Side-chain edits in a nanobody against an HPt domain-containing protein

The target was an HPt domain-containing protein from Sphingobacteriaceae.

Target sequence, possibly one domain of the protein: MYTNFSQQNMKTKIFDVNLAYLNDIAGGSTEFIIDMIDIFIEQTPIYFTQLGEAIQQKDWKATADSAHKIKPTLAFVGADELKDMMSVIESNARKLVDLDTIEKDFLEINETCVLIYEGLAKAKQELLTKI

Starting nanobody, numbered sequentially along the chain: QVQLQESGGGLVQPGGSLRLSCAASGGTFEVILLSWVRQAPGEGREWVSSILWDLDVAFYADSVKGRFTIARDNVKNTLYLLMDSLKSDDTAVYYCAKVDADPSDDLEDHWGQGTQVTVSS

In silico complex, binder last:
Amino acid sequence: MYTNFSQQNMKTKIFDVNLAYLNDIAGGSTEFIIDMIDIFIEQTPIYFTQLGEAIQQKDWKATADSAHKIKPTLAFVGADELKDMMSVIESNARKLVDLDTIEKDFLEINETCVLIYEGLAKAKQELLTKI
Amino acid sequence: QVQLQESGGGLVQPGGSLRLSCAASGGTFEVILLSWVRQAPGEGREWVSSILWDLDVAFYADSVKGRFTIARDNVKNTLYLLMDSLKSDDTAVYYCAKVDADPSDDLEDHWGQGTQVTVSS
Repeated sequence: MYTNFSQQNMKTKIFDVNLAYLNDIAGGSTEFIIDMIDIFIEQTPIYFTQLGEAIQQKDWKATADSAHKIKPTLAFVGADELKDMMSVIESNARKLVDLDTIEKDFLEINETCVLIYEGLAKAKQELLTKI
Repeated sequence: QVQLQESGGGLVQPGGSLRLSCAASGGTFEVILLSWVRQAPGEGREWVSSILWDLDVAFYADSVKGRFTIARDNVKNTLYLLMDSLKSDDTAVYYCAKVDADPSDDLEDHWGQGTQVTVSS
């Protein structure tokens, strides 16, 4: 009934997985891109767990440091909106401002990133057909 | 503002070995990926090898697998390319390039000055 409109908006944010940046640095190496996708899917949940633990402990230095490490990972897969949200988390944690927004923003990014993992798995499958 | 300086190139016979270095200096070292790229005369740039700095995970072009080894020194912030079993096709200027994704600025491709490798009998 009303779920289609909400799902389209969420899918639009999620379906913008863009591997052009990785293609530029890979020099056309499909194996390199596949390996980077595998590393992203394996390592990123670990980084998010570390960030979540820092937020729960209200350790704002650790929160900022963890957010800083995740930003480049999001950039590699073209998740620029999520990278920008993570930058806000990092800045607010370092400046000790708007701290009450950090957990909500983190949960939104983490939930959206699950759908990015699905998009990357699909992209990997397509790349495997080219080997 | 990290500066990259390549060294270690030279003239070598086929089957010979060289070690290239790429020293990073200046600024805060926040590099995510360091790469070796080469360019032969009259040709485009060819990716050779990359390393994800923090994870110490290496990648190689098919043309160099088994002959070249990329390595890092996390204390000196220096990248190496150990080249064995060199062939005339490996003749090129070798560049070190860093890739970072700091969302607070424009991404900049940073290349060193290059070091010449010549493989000739």

Every structure described here, and every gain, loss or lack of change in binding, was a computational estimate rather than a measurement.

The first variant carried V31T in CDR1 and was a far better predicted binder than the starting nanobody. Neither valine nor threonine kept a steady contact with the target, so the contacts did not explain the gain. Threonine has much the same shape as valine but trades a methyl group for a hydroxyl, which may have suited the loop or its exposure to water. This variant became the template, the best design so far and the one on which further edits were made.

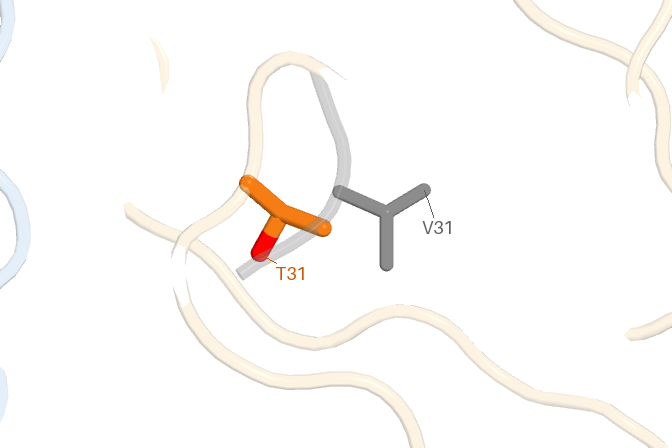
V31T is shown with no target residue near enough to draw, in the close-up colours of gray for the old side chain, orange for the new and blue for the target. In every panel, a dashed line is a polar contact in that particular model; the description keeps to bonds found in a majority of the models.

S50M+L52V, both in CDR2, gave a far poorer predicted binder than the template. Binder S50 had only grazed target I25 and F32, while binder L52 had rested against target M36 and I39. The variant could not be placed on the target with confidence. Methionine may have crowded a tight space, or the shorter valine may have fallen short of a hydrophobic patch, but the two effects could not be separated.

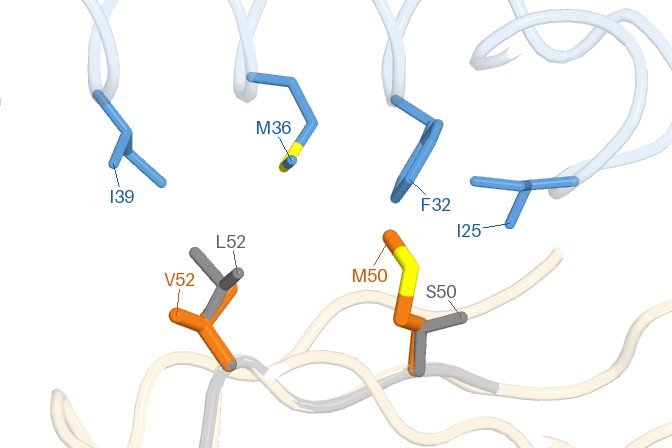
S50M+L52V is shown on the template's pose, with target I25, F32, M36 and I39.

With S35I+P103G, in CDR1 and CDR3, the nanobody was a poorer predicted binder. Isoleucine turned a glancing contact with target I25 into real packing, and glycine brushed target K83 where proline had had no steady partner. Binder L107 also reached target I25, but binder L52 lost its packing against target M36. That loss, or a more flexible CDR3, may have outweighed the added contacts, and neither edit was kept.

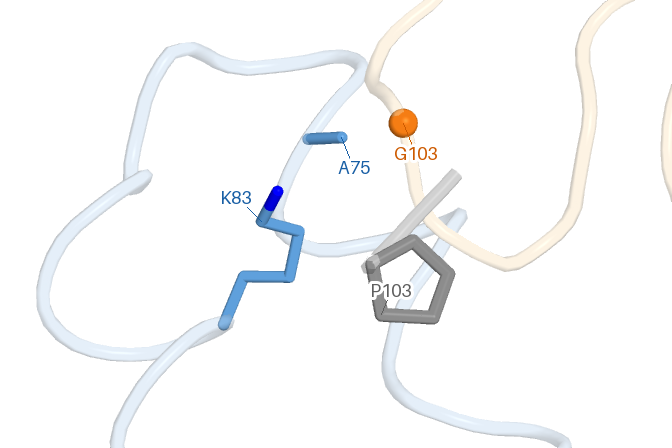
P103G is shown with target A75 and K83, the old binder laid onto the new pose.

The CDR3 pair D102T+P103E produced a better predicted binder. Neither position held a steady contact with the target before or after. The gains appeared elsewhere: binder L33 settled against target F32, and in the binder's framework W47 met target E31 while D62 formed a backbone hydrogen bond with it. The benefit therefore seemed indirect, perhaps through the shape of the loop, and could not be assigned to either edit. Both joined V31T in the template.

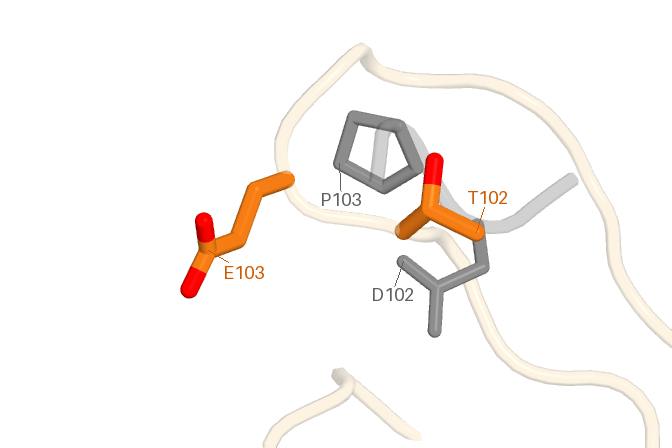
D102T+P103E is shown with the old binder laid onto the new pose and no target residue near enough to draw.

D109W, late in CDR3, left the nanobody about as good a predicted binder as the template. Aspartate had lightly touched target Y21, whereas tryptophan lay against target D24 and I25. Covering more surface with a large ring evidently brought no net advantage here, and the template kept D109.

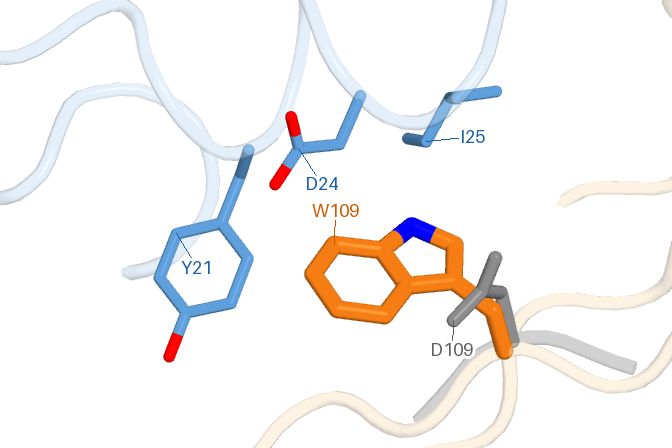
D109W is shown with target Y21, D24 and I25.

L33V in CDR1 made a far poorer predicted binder. The leucine had nestled among target I25, F32 and F76, a hydrophobic cluster, and with valine no reliable binding arrangement emerged. Valine is also hydrophobic, but it is shorter and branches next to the backbone, so it probably could not fill the same space.

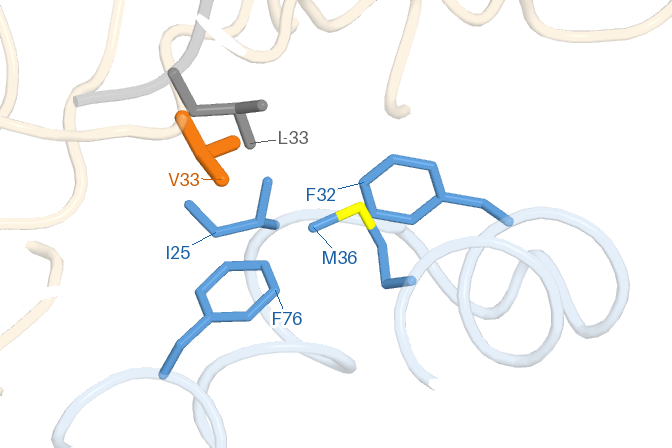
L33V is shown with target I25, F32, M36 and F76.

L33I+D105W combined a CDR1 edit with a CDR3 edit, and the result was a far poorer predicted binder. Its position on the target was uncertain. In the template, binder D105 had lain against target K71 and K83, with a salt bridge to K71, a backbone hydrogen bond to K83 and a hydrogen bond to target S87. Tryptophan could not supply the charge for that site, and isoleucine changed the branching of the side chain in the hydrophobic cluster. Either could have caused the decline.

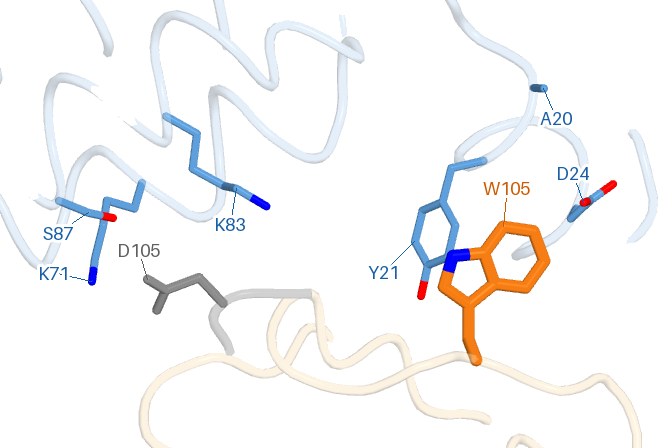
D105W is shown on the template's pose, with target residues including K71, K83 and S87.

The variant with F59Y in CDR2 was a far poorer predicted binder. Phenylalanine had lain along target D35, M36 and I39, and adding a single hydroxyl left no trustworthy model of the complex. A polar group may have been costly on this largely hydrophobic helix face, or there may have been no room for it.

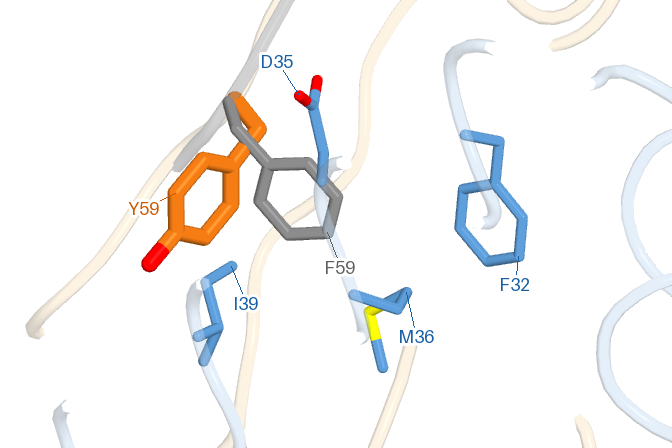
F59Y is shown on the template's pose, with target F32, D35, M36 and I39.

L33Q in CDR1 yielded a far poorer predicted binder. The leucine's contacts with target I25, F32 and F76 gave way to a complex that could not be modelled confidently. Glutamine has enough length, but its polar amide is a poor match for those side chains. Together with L33V, this suggested that the position needed both leucine's shape and its hydrophobicity.

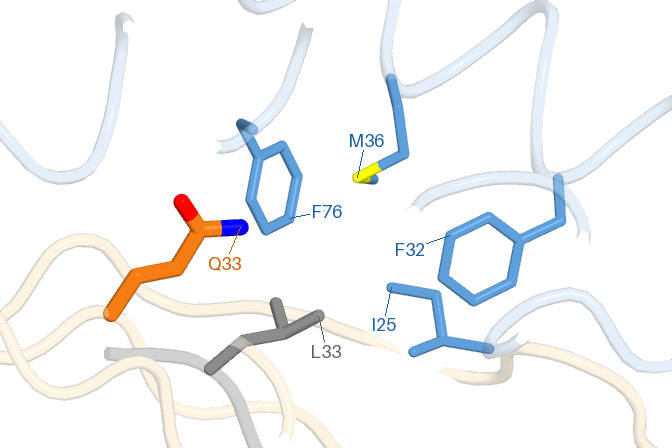
L33Q is shown with target I25, F32, M36 and F76.

After E30S in CDR1, the nanobody was a poorer predicted binder. Glutamate had leaned on target H68 and formed a hydrogen bond with it, while serine made no lasting contact. Serine can form hydrogen bonds too, but it was probably too short to reach the histidine.

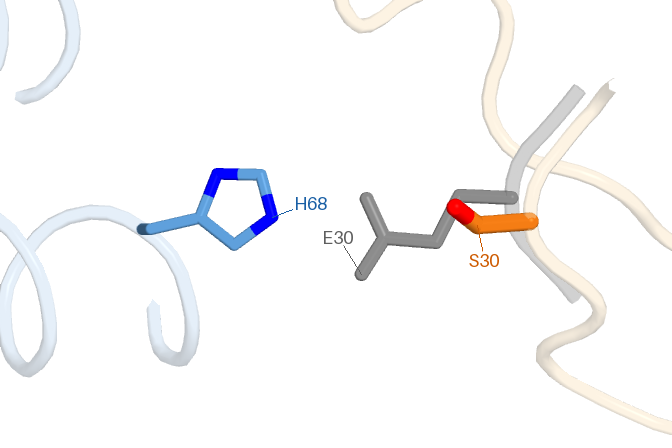
E30S is shown with target H68.

V99L in CDR3 resulted in a poorer predicted binder. Valine had touched target Y21, I25 and F76, but leucine kept only I25, and the nanobody shifted on the target. Binder T31 and T102 picked up target K69 and K71, respectively, while binder E30 lost its packing with target H68 and binder I32 came away from target P72 and F76. The new contacts apparently did not make up for those displaced.

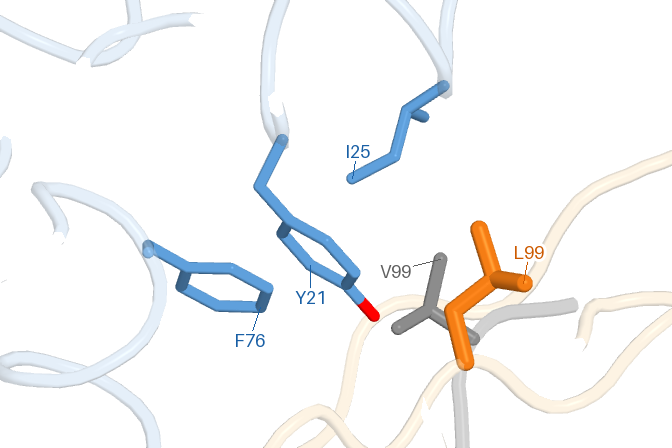
V99L is shown with target Y21, I25 and F76.

V99Y, at the same position, was neither a better nor a poorer predicted binder to any clear degree. Tyrosine also kept only target I25. Binder W47 gained target I25 but lost target E31, binder T102 gained target P72, and binder E30 let go of target H68. These changes may have roughly cancelled. Because tyrosine is larger than leucine, size alone could not explain the V99L result. The template retained V99.

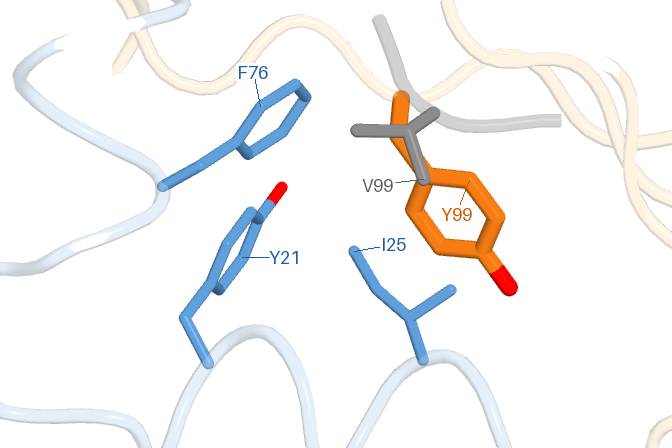
V99Y is shown with target Y21, I25 and F76.

E30Y+L55T, in CDR1 and CDR2, gave a far poorer predicted binder. Tyrosine rested on target P72 in place of glutamate's hydrogen bond to target H68. Threonine held none of the contacts that binder L55 had made with target I39 and Q43, and binder W47 parted from target E31. Each edit removed an existing interaction, so both may have contributed.

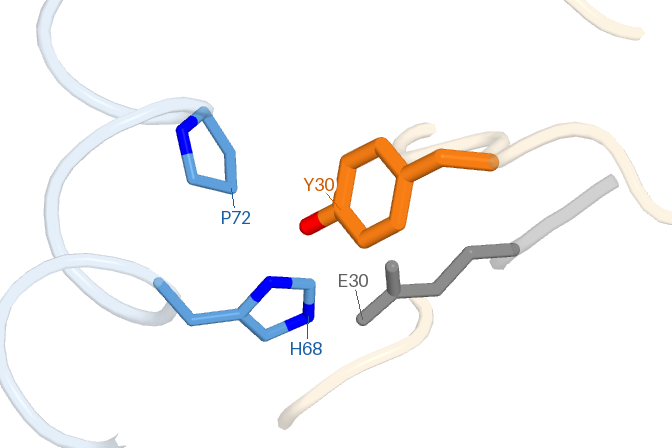
E30Y is shown with target H68 and P72.

With A101W in CDR3, the nanobody was a far better predicted binder. Alanine had made no steady contact, whereas tryptophan spread over target K71, P72 and A75. Binder W111, in the framework, also came to rest against target I25. Proline, alanine and the hydrocarbon part of lysine offer a good surface for a flat aromatic ring, so the tryptophan probably filled unused space without sacrificing an interaction. A101W was carried into the template.

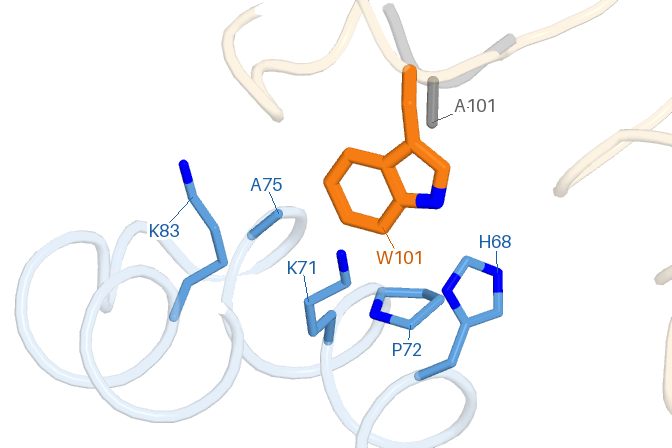
A101W is shown with target H68, K71, P72, A75 and K83.

I32V+L52R, in CDR1 and CDR2, was a far poorer predicted binder than this new template. Valine preserved isoleucine's contacts with target P72 and F76, but arginine only skimmed target M36 and I39, where leucine had fitted closely. Placing a charge against that hydrophobic patch was a plausible cause, although neither edit was tested alone.

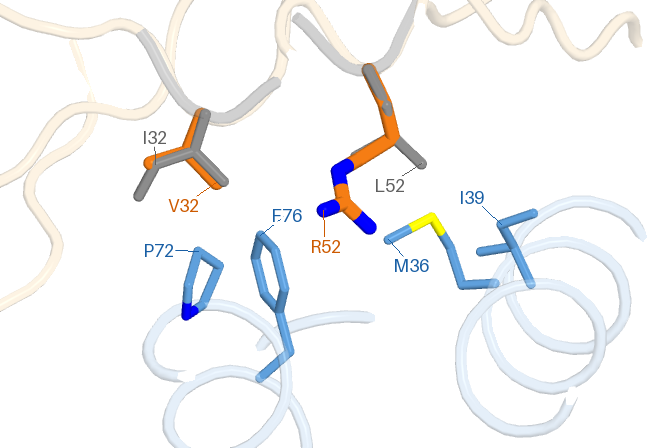
I32V+L52R is shown with target M36, I39, P72 and F76.

F59E+D105N, in CDR2 and CDR3, made a far poorer predicted binder. Phenylalanine had covered target F32, D35, M36 and I39, while glutamate touched only D35, bringing two negative charges together. Asparagine kept the backbone hydrogen bond to target K83 and removed a like-charge pairing with target E90, but lost the salt bridge to target K71 and the hydrogen bond to target S87. Elsewhere, binder L33 lost target F32, binder W101 lost target A75, and the salt bridge from binder D106 to target K83 broke. The damage thus reached both hydrophobic and polar parts of the interface.

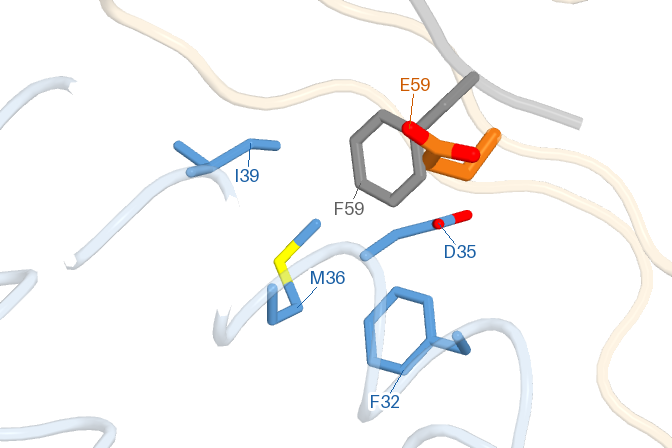
F59E is shown with target F32, D35, M36 and I39.

I32F in CDR1 led to a far poorer predicted binder. Phenylalanine met target P72 and F76 just as isoleucine had, but binder W111 lost its contact with target I25. The contacts explained little of so large a drop, though the bulkier ring may have disturbed the nanobody's overall fit.

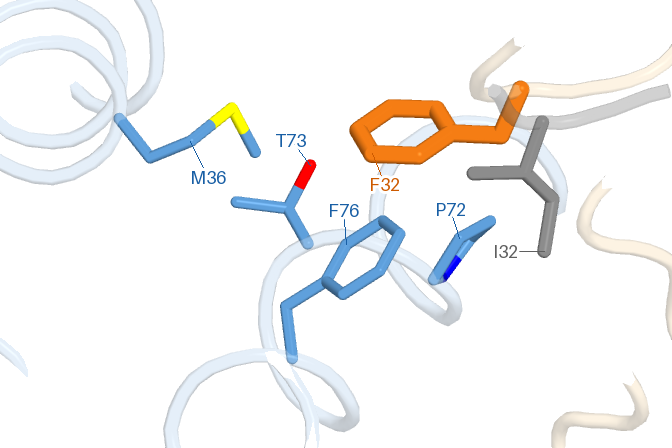
I32F is shown with target M36, P72, T73 and F76.

The variant carrying S50I in CDR2 was a far poorer predicted binder. Isoleucine pressed against target F32, which serine had merely brushed. Meanwhile binder L33 lost that same partner, and binder W47 and D62 lost their packing and backbone hydrogen bond, respectively, with target E31. The larger side chain seemed to win its contact at its neighbours' expense, a reading also consistent with S50M+L52V.

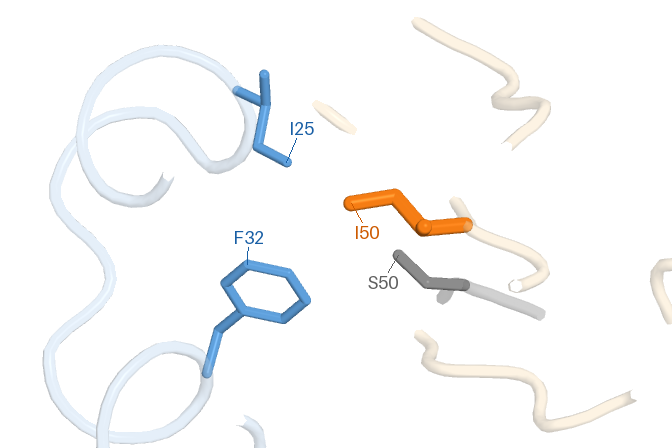
S50I is shown with target I25 and F32.

The best design overall was V31T+A101W+D102T+P103E, a far better predicted binder than the starting nanobody, with a confidently modelled interface.

Final sequence: QVQLQESGGGLVQPGGSLRLSCAASGGTFETILLSWVRQAPGEGREWVSSILWDLDVAFYADSVKGRFTIARDNVKNTLYLLMDSLKSDDTAVYYCAKVDWTESDDLEDHWGQGTQVTVSS

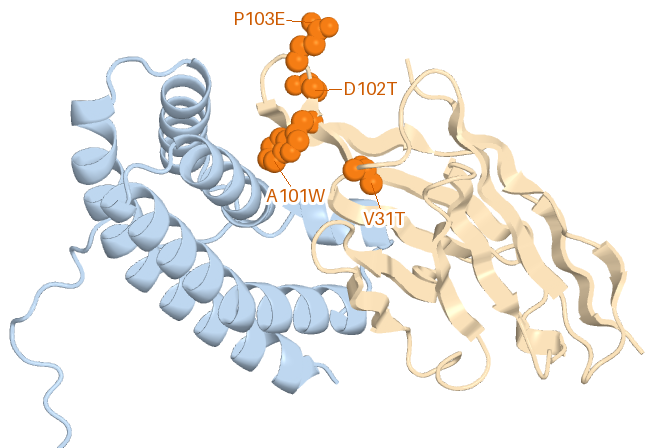
The whole final complex is shown with the target in pale blue, the binder in pale orange and the side chains that differ from the start as orange spheres.

Taken together, the predictions favored a binder with closely fitted hydrophobic side chains against the target's helices. Binder I32 sat on target P72 and F76, binder L33 on target F32 and F76, and binder L52 and F59 on the face bearing target M36 and I39. Binder W47, L55, V99 and L107 extended this surface, and a large aromatic ring at binder position 101 was favored over target K71, P72 and A75.

Around that core, the predictions favored keeping the binder's acidic D105 and D106 opposite target K71 and K83, although neither was edited alone. They preferred glutamate to serine at binder position 30, a small serine at 50, threonine at 31, and the pair T102 and E103, the last three without steady target contacts when introduced. They disfavored added bulk at binder positions 32 and 50, shorter or polar replacements for L33, polar groups at 59 and probably a charge at 52. A new contact was most promising where it filled open space and left the existing interface in place.